# Building an Antibody Against an Arginine-Rich Patch on Topoisomerase II

Arg38 dominates this site. It lies on a strand of a bacterial topoisomerase II fragment, with Arg32 and Arg37 close by, so a binder here meets a strongly positive surface. Type II topoisomerases change DNA topology by passing one duplex through a break in another.

Target, topoisomerase II: MARNQVIRFKLYLSYDQFLAVYQGIANTVNVRADDGRRIQFPASKIQRFLTKDGIQGYFEMELTPHNKFVAINRIA

The starting binder is an antibody Fv. H: marks its heavy chain and L: its light chain, each numbered sequentially as shown; residues without a prefix belong to the target.

Starting design: VH: EVQLVQSGAEVKKPGASVKVSCKASGYTIKNYETYWVRQAPGQGLEWIGEIDPLLNFTNFNEKFKSRATLTVDTSTSTAYLELSSLRSEDTAVYYCARQAPDRYWGQGTLVTVSS VL: DIQMTQSPSSLSASVGDRVTITCKASQNIFPALAWFQQKPGKAPKGLIYSASSLQSGVPSRFSGSGSGTDFTLTISSLQPEDFATYYCQQAWDDSLTFGQGTKVEIK

Backbone model:
């Protein structure tokens, strides 16, 4: 049964913190998901959620059964 | 079948180091985090840290940060925990485990620290 | 540091009983909480992740719930194989802290 995976995580970065990550050498975000695993993804995947207050929210990432990115949405 | 087979029991003196191995089979070790947990006799579980060899990332419980080293040798499919400056309170069973949420665990390695 | 406190520290129950174990976090971590089972001489086994999600292969008599800082593991009908120690673990911050454990004895 090969259904897409859903991974949820919180992310709270100030505007300056996000900018530092986005402009860094790796330009990736590293977070701990609600299920305890660590995930890492390009900062560009979450850039559309950036405001003057930074990145603030609870997010849901959808992956294929083989861990390929499908989507990311803020759910709270 | 996913298996994690750990090295045998160790007896060490205070001040020494120990290196516990965790050989993975049934999956590509580079593609998963390996977690390390210990349990002192009659005590609860204590998380030590994690390593993701694909992301070249390690993270530790602050208690162990100065004394613990995590490595993975992808050519032998083996993860290692090295703990230095051993004390008697480091006597415990040490477990490796593959990533959450469906964790697979090694059988445990007893490390005894005594003079 | 997030501290996890379980209660009770031990309990005795009969086969078929509904058993409830609680875990309290020192701060709001909902829903980032896992439950583990450990039998004597064995490695731990995962039961629940994300407060209420059942890990694969775990019997449906196990369930998890929670809000804010308070979390519950429930065994709806205790079986002889459920004799074990149960641990909660927070998955909120970088360090994955366990509770001190709850021993379930069958009478």
């Amino acid at each position: 049964m090969a259904r897409n995976q859903v991974i949820r995580f919180k992310l709270y970065l100030s505007y300056d913190q996000f900018l530092a990550v986005y402009q860094g050498i790796a330009n990736t975000v590293n977070v701990r998901a609600d299920d305890g695993r660590r995930i890492q993804f390009p900062a560009s995947k979450i850039q559309r959620f950036l405001t003057k207050d930074g990145i603030q929210g609870y997010f849901e990432m959808e992956l294929t059964p083989h861990n390929k990115f499908v989507a990311i949405n803020r759910i709270a | 079948e996913v298996q994690l087979v750990q090295s045998g029991a160790e007896v060490k003196k205070p001040g020494a180091s120990v290196k516990v191995s965790c050989k993975a089979s049934g999956y590509t070790i580079k593609n998963y985090e390996t977690y390390w947990v210990r349990q002192a006799p009659g005590q609860g579980l204590e998380w030590i840290g994690e390593i993701d060899p694909l992301l070249n990332f390690t993270n530790f419980n602050e208690k162990f940060k100065s004394r613990a080293t995590l490595t993975v040798d992808t050519s032998t499919s083996t993860a290692y925990l090295e703990l230095s400056s051993l004390r008697s309170e480091d006597t415990a069973v040490y477990y490796c485990a593959r990533q959450a949420p469906d964790r697979y665990w090694g059988q445990g390695t007893l490390v005894t620290v005594s003079s | 540091d997030i501290q996890m406190t379980q209660s009770p520290s031990s309990l005795s129950a009969s086969v078929g009983d509904r058993v409830t174990i609680t875990c309290k976090a020192s701060q709001n971590i909902f829903p980032a909480l896992a439950w583990f089972q450990q039998k004597p001489g064995k490695a731990p086994k995962g039961l629940i992740y994300s407060a209420s999600s059942l890990q694969s292969g775990v019997p449906s008599r196990f369930s998890g719930s929670g809000s804010g800082t308070d979390f519950t593991l429930t065994i709806s009908s205790l079986q002889p194989e459920d004799f074990a120690t149960y641990y909660c673990q927070q998955a909120w911050d970088d360090s994955l802290t366990f509770g001190q454990g709850t021993k379930v004895e069958i009478k």

At the start, H:Glu50 and L:Asp94 form salt bridges within the arginine patch, H:Phe57 packs against Asn30 and Arg38, and the light chain reaches Lys10 and Asp34. All structures and binding changes described here are computed predictions; no measurement has confirmed them. Each mutant is built on the running best, and its replacements are named first, so you can guess before reading on.

## 1. H:Glu33 to proline, L:Asp93 to arginine

This mutant puts proline in place of H:Glu33, in CDR-H1, and arginine in place of L:Asp93, in CDR-L3. Predicted binding is greatly reduced, and the starting design stays the running best. The H:Glu33 side chain had hydrogen-bonded to the backbone of Arg38, while the backbone of L:Asp93 had bonded to Arg32. The model finds no reliable placement for the mutant, so its new contacts can't be read. Swapping two acids for a neutral residue and a positive one probably suits this basic surface poorly, though the pair can't be separated.

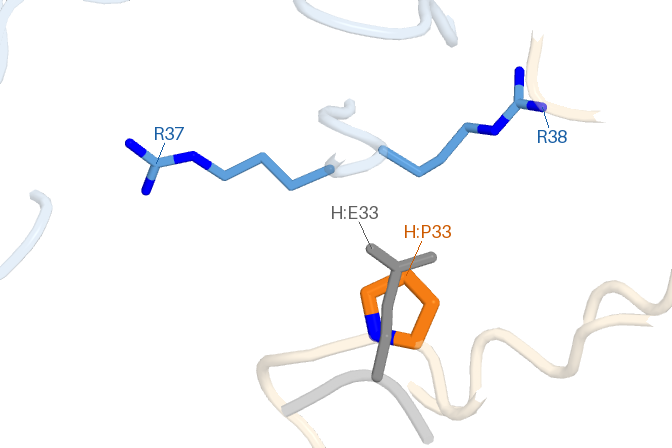
Proline in place of H:Glu33, laid onto the earlier design's pose near Arg37 and Arg38, with the old side chain gray, the new one orange and the target's residues blue. The close-ups each come from a single predicted structure, whose polar contacts are dashed; only those that persist from model to model count as bonds in the text.

## 2. L:Trp92 to tyrosine

Here tyrosine takes the place of L:Trp92, in CDR-L3. The mutant comes out ahead in the prediction and becomes the running best. Tryptophan had packed on Lys10 and made a backbone hydrogen bond to it; tyrosine keeps the packing but not that bond. Elsewhere, L:Asp94 adds a salt bridge with Arg32 while H:Glu50 loses its one with Arg38. An aromatic ring still covers Lys10, but these mixed contacts don't explain the gain.

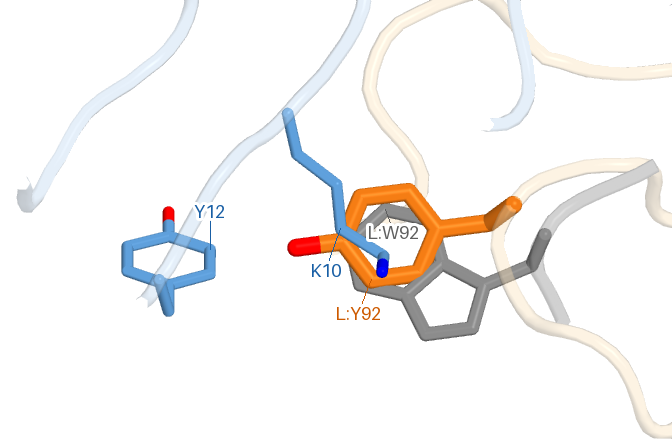
Tyrosine in place of L:Trp92, shown with Lys10 and Tyr12.

## 3. L:Ser50 to histidine

The single replacement is histidine in place of L:Ser50, in CDR-L2. It ranks far lower in the prediction, so serine stays. The serine side chain hydrogen-bonds to the backbone of Asp35, and no trustworthy pose emerges with histidine. The likely problem is size: a ring has to fit where a very small side chain sat.

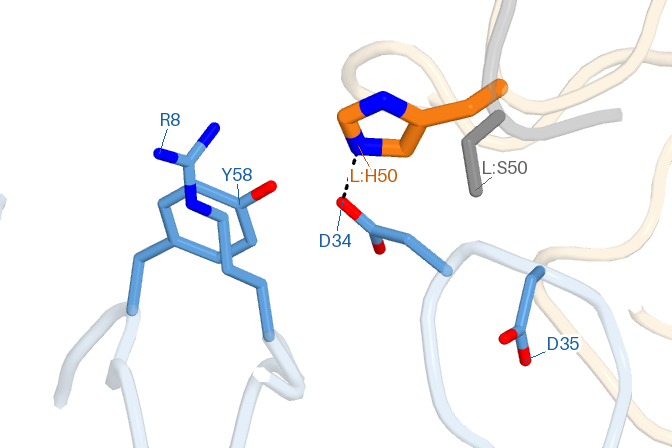
Histidine in place of L:Ser50, shown with Arg8, Asp34, Asp35 and Tyr58.

## 4. H:Lys30 to threonine, H:Glu33 to aspartate, L:Tyr92 to tryptophan

This mutant combines threonine in place of H:Lys30, aspartate in place of H:Glu33 and tryptophan in place of L:Tyr92. Predicted binding is reduced, and none of the three is kept. Residue H:30, in CDR-H1, has no steady target contact either way. H:Glu33 touches the arginine patch lightly, and aspartate grazes only Arg38. Tryptophan packs on Lys10 much as tyrosine does. Since tyrosine was predicted to be better when that position changed alone, its loss may contribute here; the other two effects remain tangled.

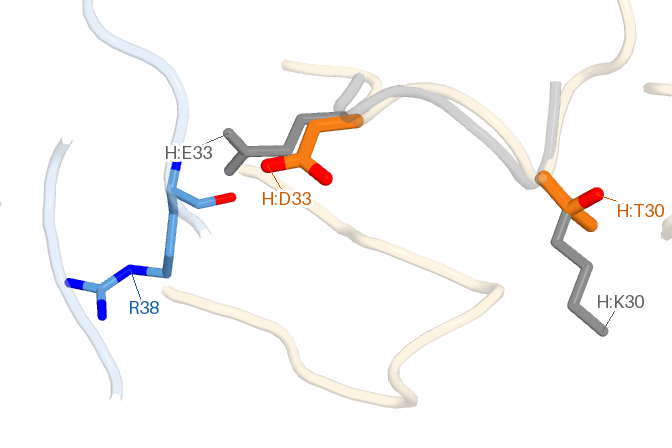
Aspartate in place of H:Glu33 and threonine in place of H:Lys30, with the old binder laid onto the new pose near Arg38.

## 5. H:Tyr35 to leucine, L:Leu33 to serine, L:Ser50 to alanine

Leucine replaces H:Tyr35, serine replaces L:Leu33 and alanine replaces L:Ser50. The mutant comes out behind in the prediction, leaving the running best unchanged. In CDR-H1, H:Tyr35 hydrogen-bonds to Arg32 and to the backbone of Gly36; leucine holds no steady contact. In CDR-L1, L:Leu33 had only brushed Asp34, and serine loses even that. Alanine at L:50 rests against Asp34 and Asp35 but gives up serine's side-chain bond to the Asp35 backbone. Neither leucine nor alanine has a side chain that can hydrogen-bond, which may explain part of the loss.

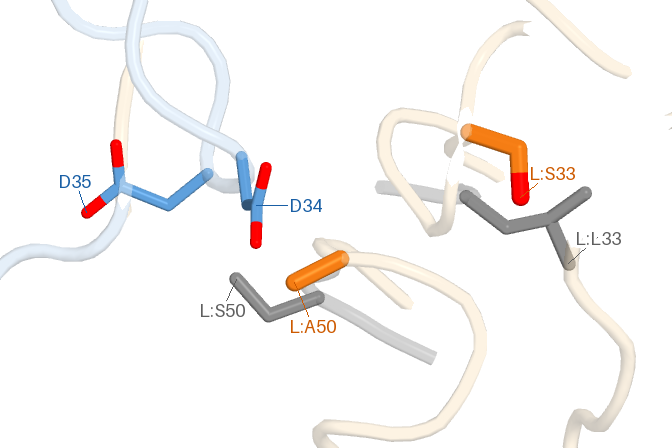
Alanine in place of L:Ser50 and serine in place of L:Leu33, shown with Asp34 and Asp35.

## 6. H:Glu33 to tyrosine, H:Asn59 to phenylalanine, L:Asp93 to valine

Now tyrosine stands in place of H:Glu33, phenylalanine in place of H:Asn59, in CDR-H2, and valine in place of L:Asp93. The mutant ranks lower in the prediction and is set aside. Yet it gains contacts: the new tyrosine packs on Arg38 and hydrogen-bonds to Gln40, the new phenylalanine packs on Arg38, and the valine backbone bonds to Arg32. H:Phe57, however, loses its packing on Arg38. Removing two acids beside a positive patch may outweigh the added contact, but the mutant can't show which replacement matters.

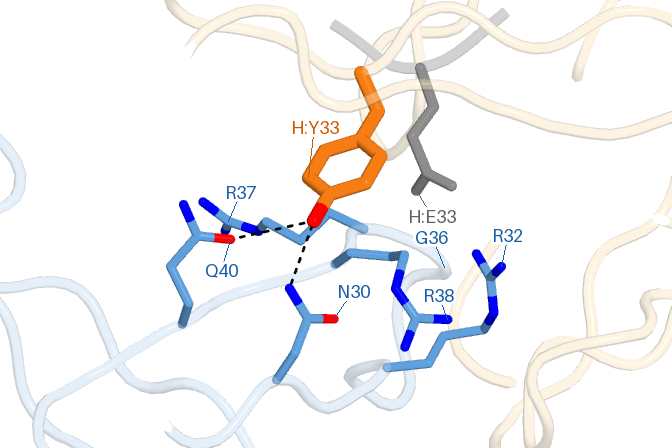
Tyrosine in place of H:Glu33, shown with Asn30, Arg32, Gly36, Arg37, Arg38 and Gln40.

## 7. L:Asp93 to valine

This mutant isolates valine in place of L:Asp93. Predicted binding is much reduced, and aspartate stays. In the running best, that aspartate only lightly touches Lys10 and Arg32; with valine, the model can't settle on a pose. Losing a negative charge near two basic residues is a plausible cause. Still, the same replacement sat in the previous mutant with a smaller predicted loss, so its effect seems to depend on its surroundings.

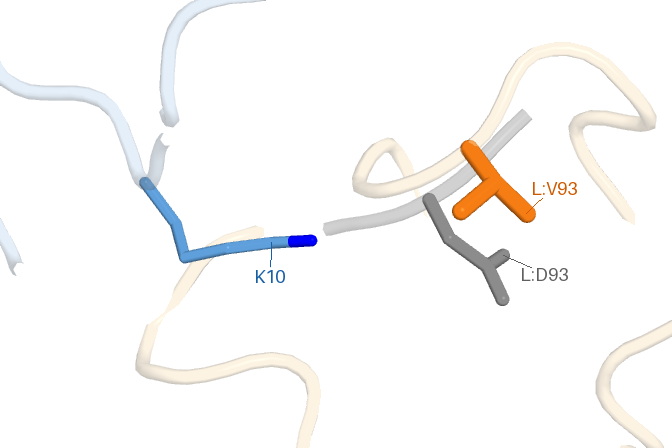
Valine in place of L:Asp93, shown with Lys10.

## 8. H:Glu33 to phenylalanine, L:Ala91 to arginine

Phenylalanine goes in place of H:Glu33 and arginine in place of L:Ala91, in CDR-L3. The mutant falls far behind in the prediction, and the running best stands. H:Glu33 lightly touches the arginine patch, while L:Ala91 grazes Arg32, Ala33, Asp34 and Gly36. The mutant has no dependable pose. One acid is gone and a positive charge arrives near Arg32, so repulsion is a reasonable suspicion, with the two contributions unresolved.

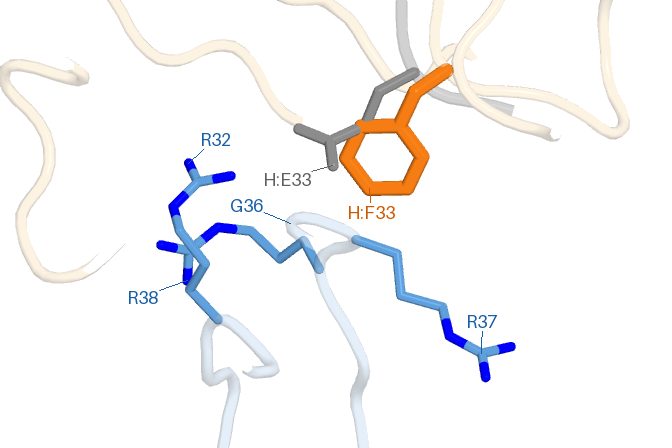
Phenylalanine in place of H:Glu33, laid onto the earlier design's pose near Arg32, Gly36, Arg37 and Arg38.

## 9. H:Phe57 to leucine, H:Pro101 to glutamine, L:Asp94 to asparagine

The replacements are leucine for H:Phe57, glutamine for H:Pro101 and asparagine for L:Asp94. Together they rank far lower in the prediction, and none is carried forward. H:Phe57, in CDR-H2, packs on Arg38; H:Pro101, in CDR-H3, lightly touches Asp35; L:Asp94, in CDR-L3, forms salt bridges with Arg32 and Arg38. The new interface can't be modelled with confidence. Asparagine is similar in size to aspartate but uncharged, so lost salt bridges are a likely part of the drop.

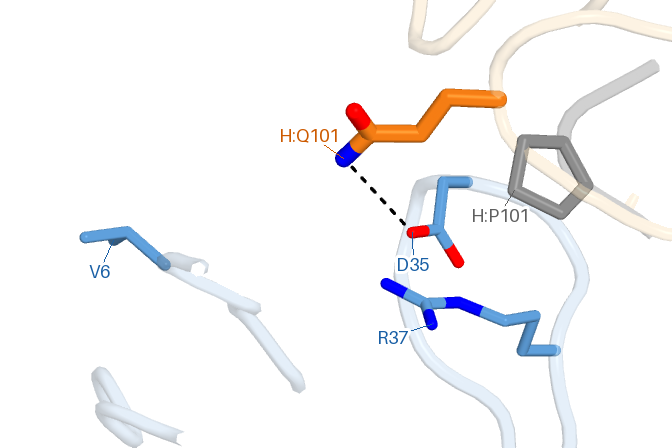
Glutamine in place of H:Pro101, shown with Val6, Asp35 and Arg37.

## 10. H:Asp52 to phenylalanine, L:Pro31 to serine

Phenylalanine takes the place of H:Asp52, in CDR-H2, and serine that of L:Pro31, in CDR-L1. Predicted binding is improved, and both replacements enter the running best. H:Asp52 had barely reached Arg38, whereas phenylalanine packs on it. Serine goes the other way, trading proline's packing on Asp34 for light touches on Asp34 and Tyr58. The aromatic cover over Arg38 may drive the gain, but neither replacement is tested alone.

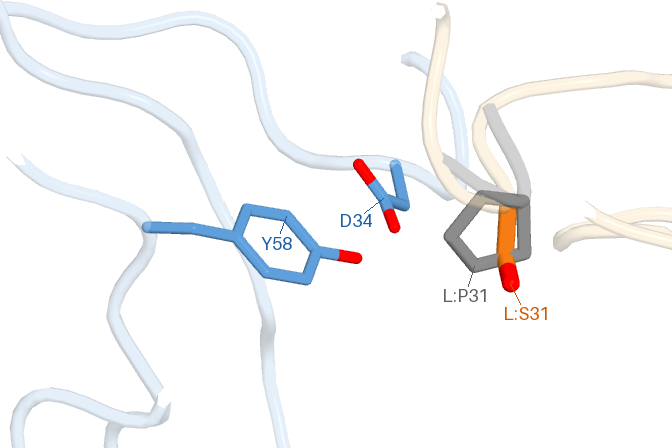
Serine in place of L:Pro31, shown with Asp34 and Tyr58.

## 11. H:Phe57 to histidine, H:Pro101 to arginine, L:Asp94 to glutamine

This mutant carries histidine in place of H:Phe57, arginine in place of H:Pro101 and glutamine in place of L:Asp94. It comes out far behind in the prediction, so all three are dropped. Histidine still packs on Arg38 and hydrogen-bonds to it, but phenylalanine's contact with Asn30 goes. The new arginine forms a salt bridge with Asp35 and bonds to the backbone of Val6, yet sits near the like-charged Arg37. Glutamine hydrogen-bonds to Arg38 where aspartate had a salt bridge. That lost charge may weigh heavily, though three replacements share the result.

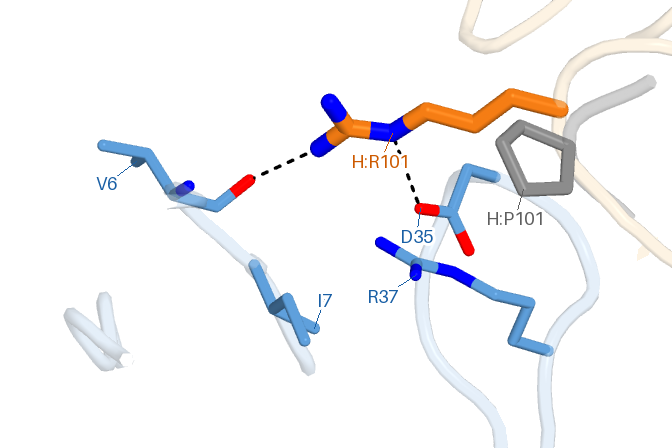
Arginine in place of H:Pro101, shown with Val6, Ile7, Asp35 and Arg37.

## 12. H:Glu33 to aspartate, H:Pro101 to leucine, L:Gln55 to glutamate

Aspartate replaces H:Glu33, leucine replaces H:Pro101 and glutamate replaces L:Gln55, in CDR-L2. The mutant ranks higher in the prediction and becomes the running best. H:Glu33 had packed on Arg37 and Arg38 and bonded to the Arg38 backbone; aspartate instead forms a salt bridge with Arg32. Leucine keeps proline's packing on Asp35 and extends it to Arg37. L:55 has no steady contact before or after. The new salt bridge and wider packing could both help, but the credit can't be divided.

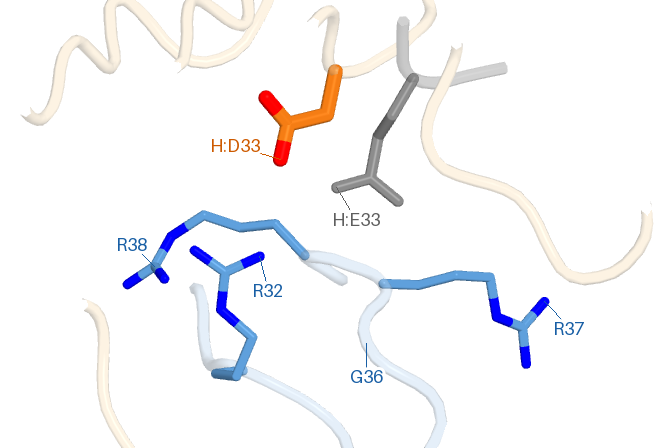
Aspartate in place of H:Glu33, shown with Arg32, Gly36, Arg37 and Arg38.

## 13. H:Phe57 to tryptophan, L:Tyr92 to glutamine

Tryptophan stands in place of H:Phe57 and glutamine in place of L:Tyr92. Predicted binding drops sharply, and the running best keeps both original residues. H:Phe57 packs on Arg38 and L:Tyr92 on Lys10, but the mutant's own contacts can't be modelled reliably. Glutamine has no aromatic ring to lay against Lys10, which may matter; whether the bulkier tryptophan also hurts is unclear.

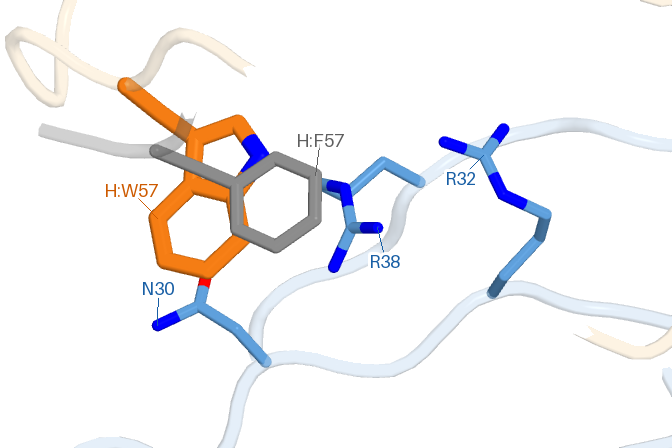
Tryptophan in place of H:Phe57, shown with Asn30, Arg32 and Arg38.

## 14. H:Leu101 to lysine, L:Phe30 to tyrosine

Lysine goes in place of H:Leu101 and tyrosine in place of L:Phe30, in CDR-L1. Predicted binding is essentially unchanged, and the running best is retained. Lysine keeps the packing on Asp35 and Arg37 and adds a hydrogen bond to Gln5, but brings its positive charge near Arg37. Those effects may offset each other. Tyrosine packs on Tyr58 and Ala76 just as phenylalanine does.

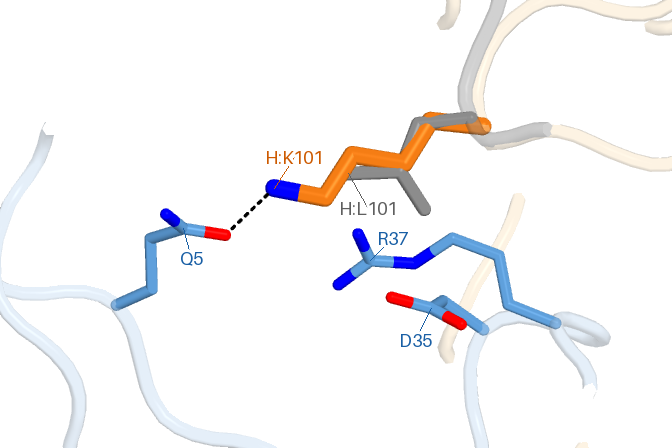
Lysine in place of H:Leu101, shown with Gln5, Asp35 and Arg37.

## 15. L:Phe30 to lysine, L:Asp94 to glutamate, L:Leu96 to tryptophan

Three light-chain replacements come together: lysine for L:Phe30, glutamate for L:Asp94 and tryptophan for L:Leu96, in CDR-L3. The mutant ranks far lower in the prediction and is not kept. Before the change, L:Phe30 packs on Tyr58 and Ala76, L:Asp94 forms a salt bridge with Arg38, and L:Leu96 packs on Arg32. No believable pose replaces them. Lysine puts a charge where an aromatic ring had packed, one possible cause among three.

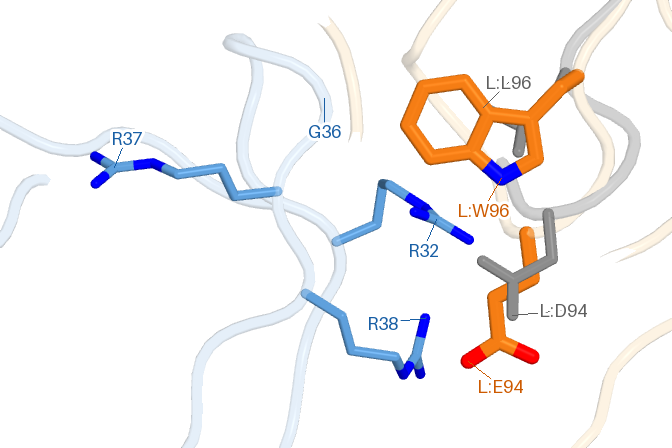
Glutamate in place of L:Asp94 and tryptophan in place of L:Leu96, laid onto the earlier design's pose near Arg32, Gly36, Arg37 and Arg38.

## 16. H:Leu55 to phenylalanine

Phenylalanine alone takes the place of H:Leu55, in CDR-H2. The prediction shows no real difference, so leucine stays. Leucine packs on Gln40; phenylalanine also reaches Arg38 and Ile39. The broader contact brings no predicted benefit, and the contacts don't say why.

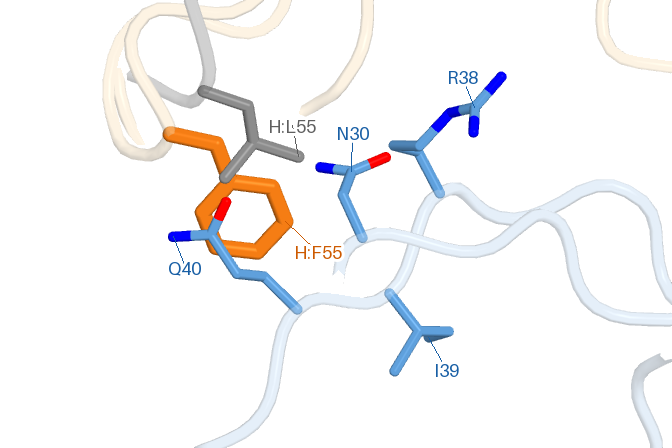
Phenylalanine in place of H:Leu55, shown with Asn30, Arg38, Ile39 and Gln40.

## The overall best

The overall best is the mutant from trial 12, which is predicted to bind far better than the starting design. It carries H:Asp33, H:Phe52, H:Leu101, L:Ser31, L:Glu55 and L:Tyr92.

Best design: VH: EVQLVQSGAEVKKPGASVKVSCKASGYTIKNYDTYWVRQAPGQGLEWIGEIFPLLNFTNFNEKFKSRATLTVDTSTSTAYLELSSLRSEDTAVYYCARQALDRYWGQGTLVTVSS VL: DIQMTQSPSSLSASVGDRVTITCKASQNIFSALAWFQQKPGKAPKGLIYSASSLESGVPSRFSGSGSGTDFTLTISSLQPEDFATYYCQQAYDDSLTFGQGTKVEIK

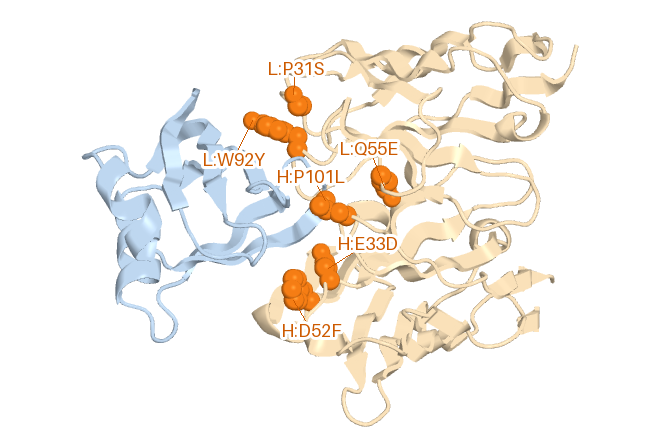
The whole final complex, with the target pale blue, the binder pale orange and the side chains that differ from the start as orange spheres.

## What this target wants from a binder

The predictions favor acids facing the arginines. In the best design, H:Asp33 and H:Glu50 form salt bridges with Arg32, and L:Asp94 forms one with Arg38. Every mutant that changes L:Asp94, even to glutamate, falls far behind, though always alongside other replacements. At H:33, proline, tyrosine and phenylalanine appear only in losing combinations, while aspartate appears in one that loses and one that gains. L:Asp93 also looks worth keeping, since valine alone is predicted to cost a great deal.

Aromatic side chains suit the neighboring positions: H:Phe52 and H:Phe57 over Arg38, L:Tyr92 over Lys10, and phenylalanine or tyrosine at L:30 against Tyr58 and Ala76. Of these, only tyrosine over tryptophan at L:92 is supported by a replacement made alone. At H:101, leucine packs on Asp35 and Arg37, and lysine does about as well in its one combination. L:50 favors a small serine that can bond to the Asp35 backbone.

The main things to avoid are discarding acids that face the arginines, adding positive charge near Arg32, and forcing bulk into L:50. More contact is no guarantee either: phenylalanine at H:55 touches more of the target without any predicted gain.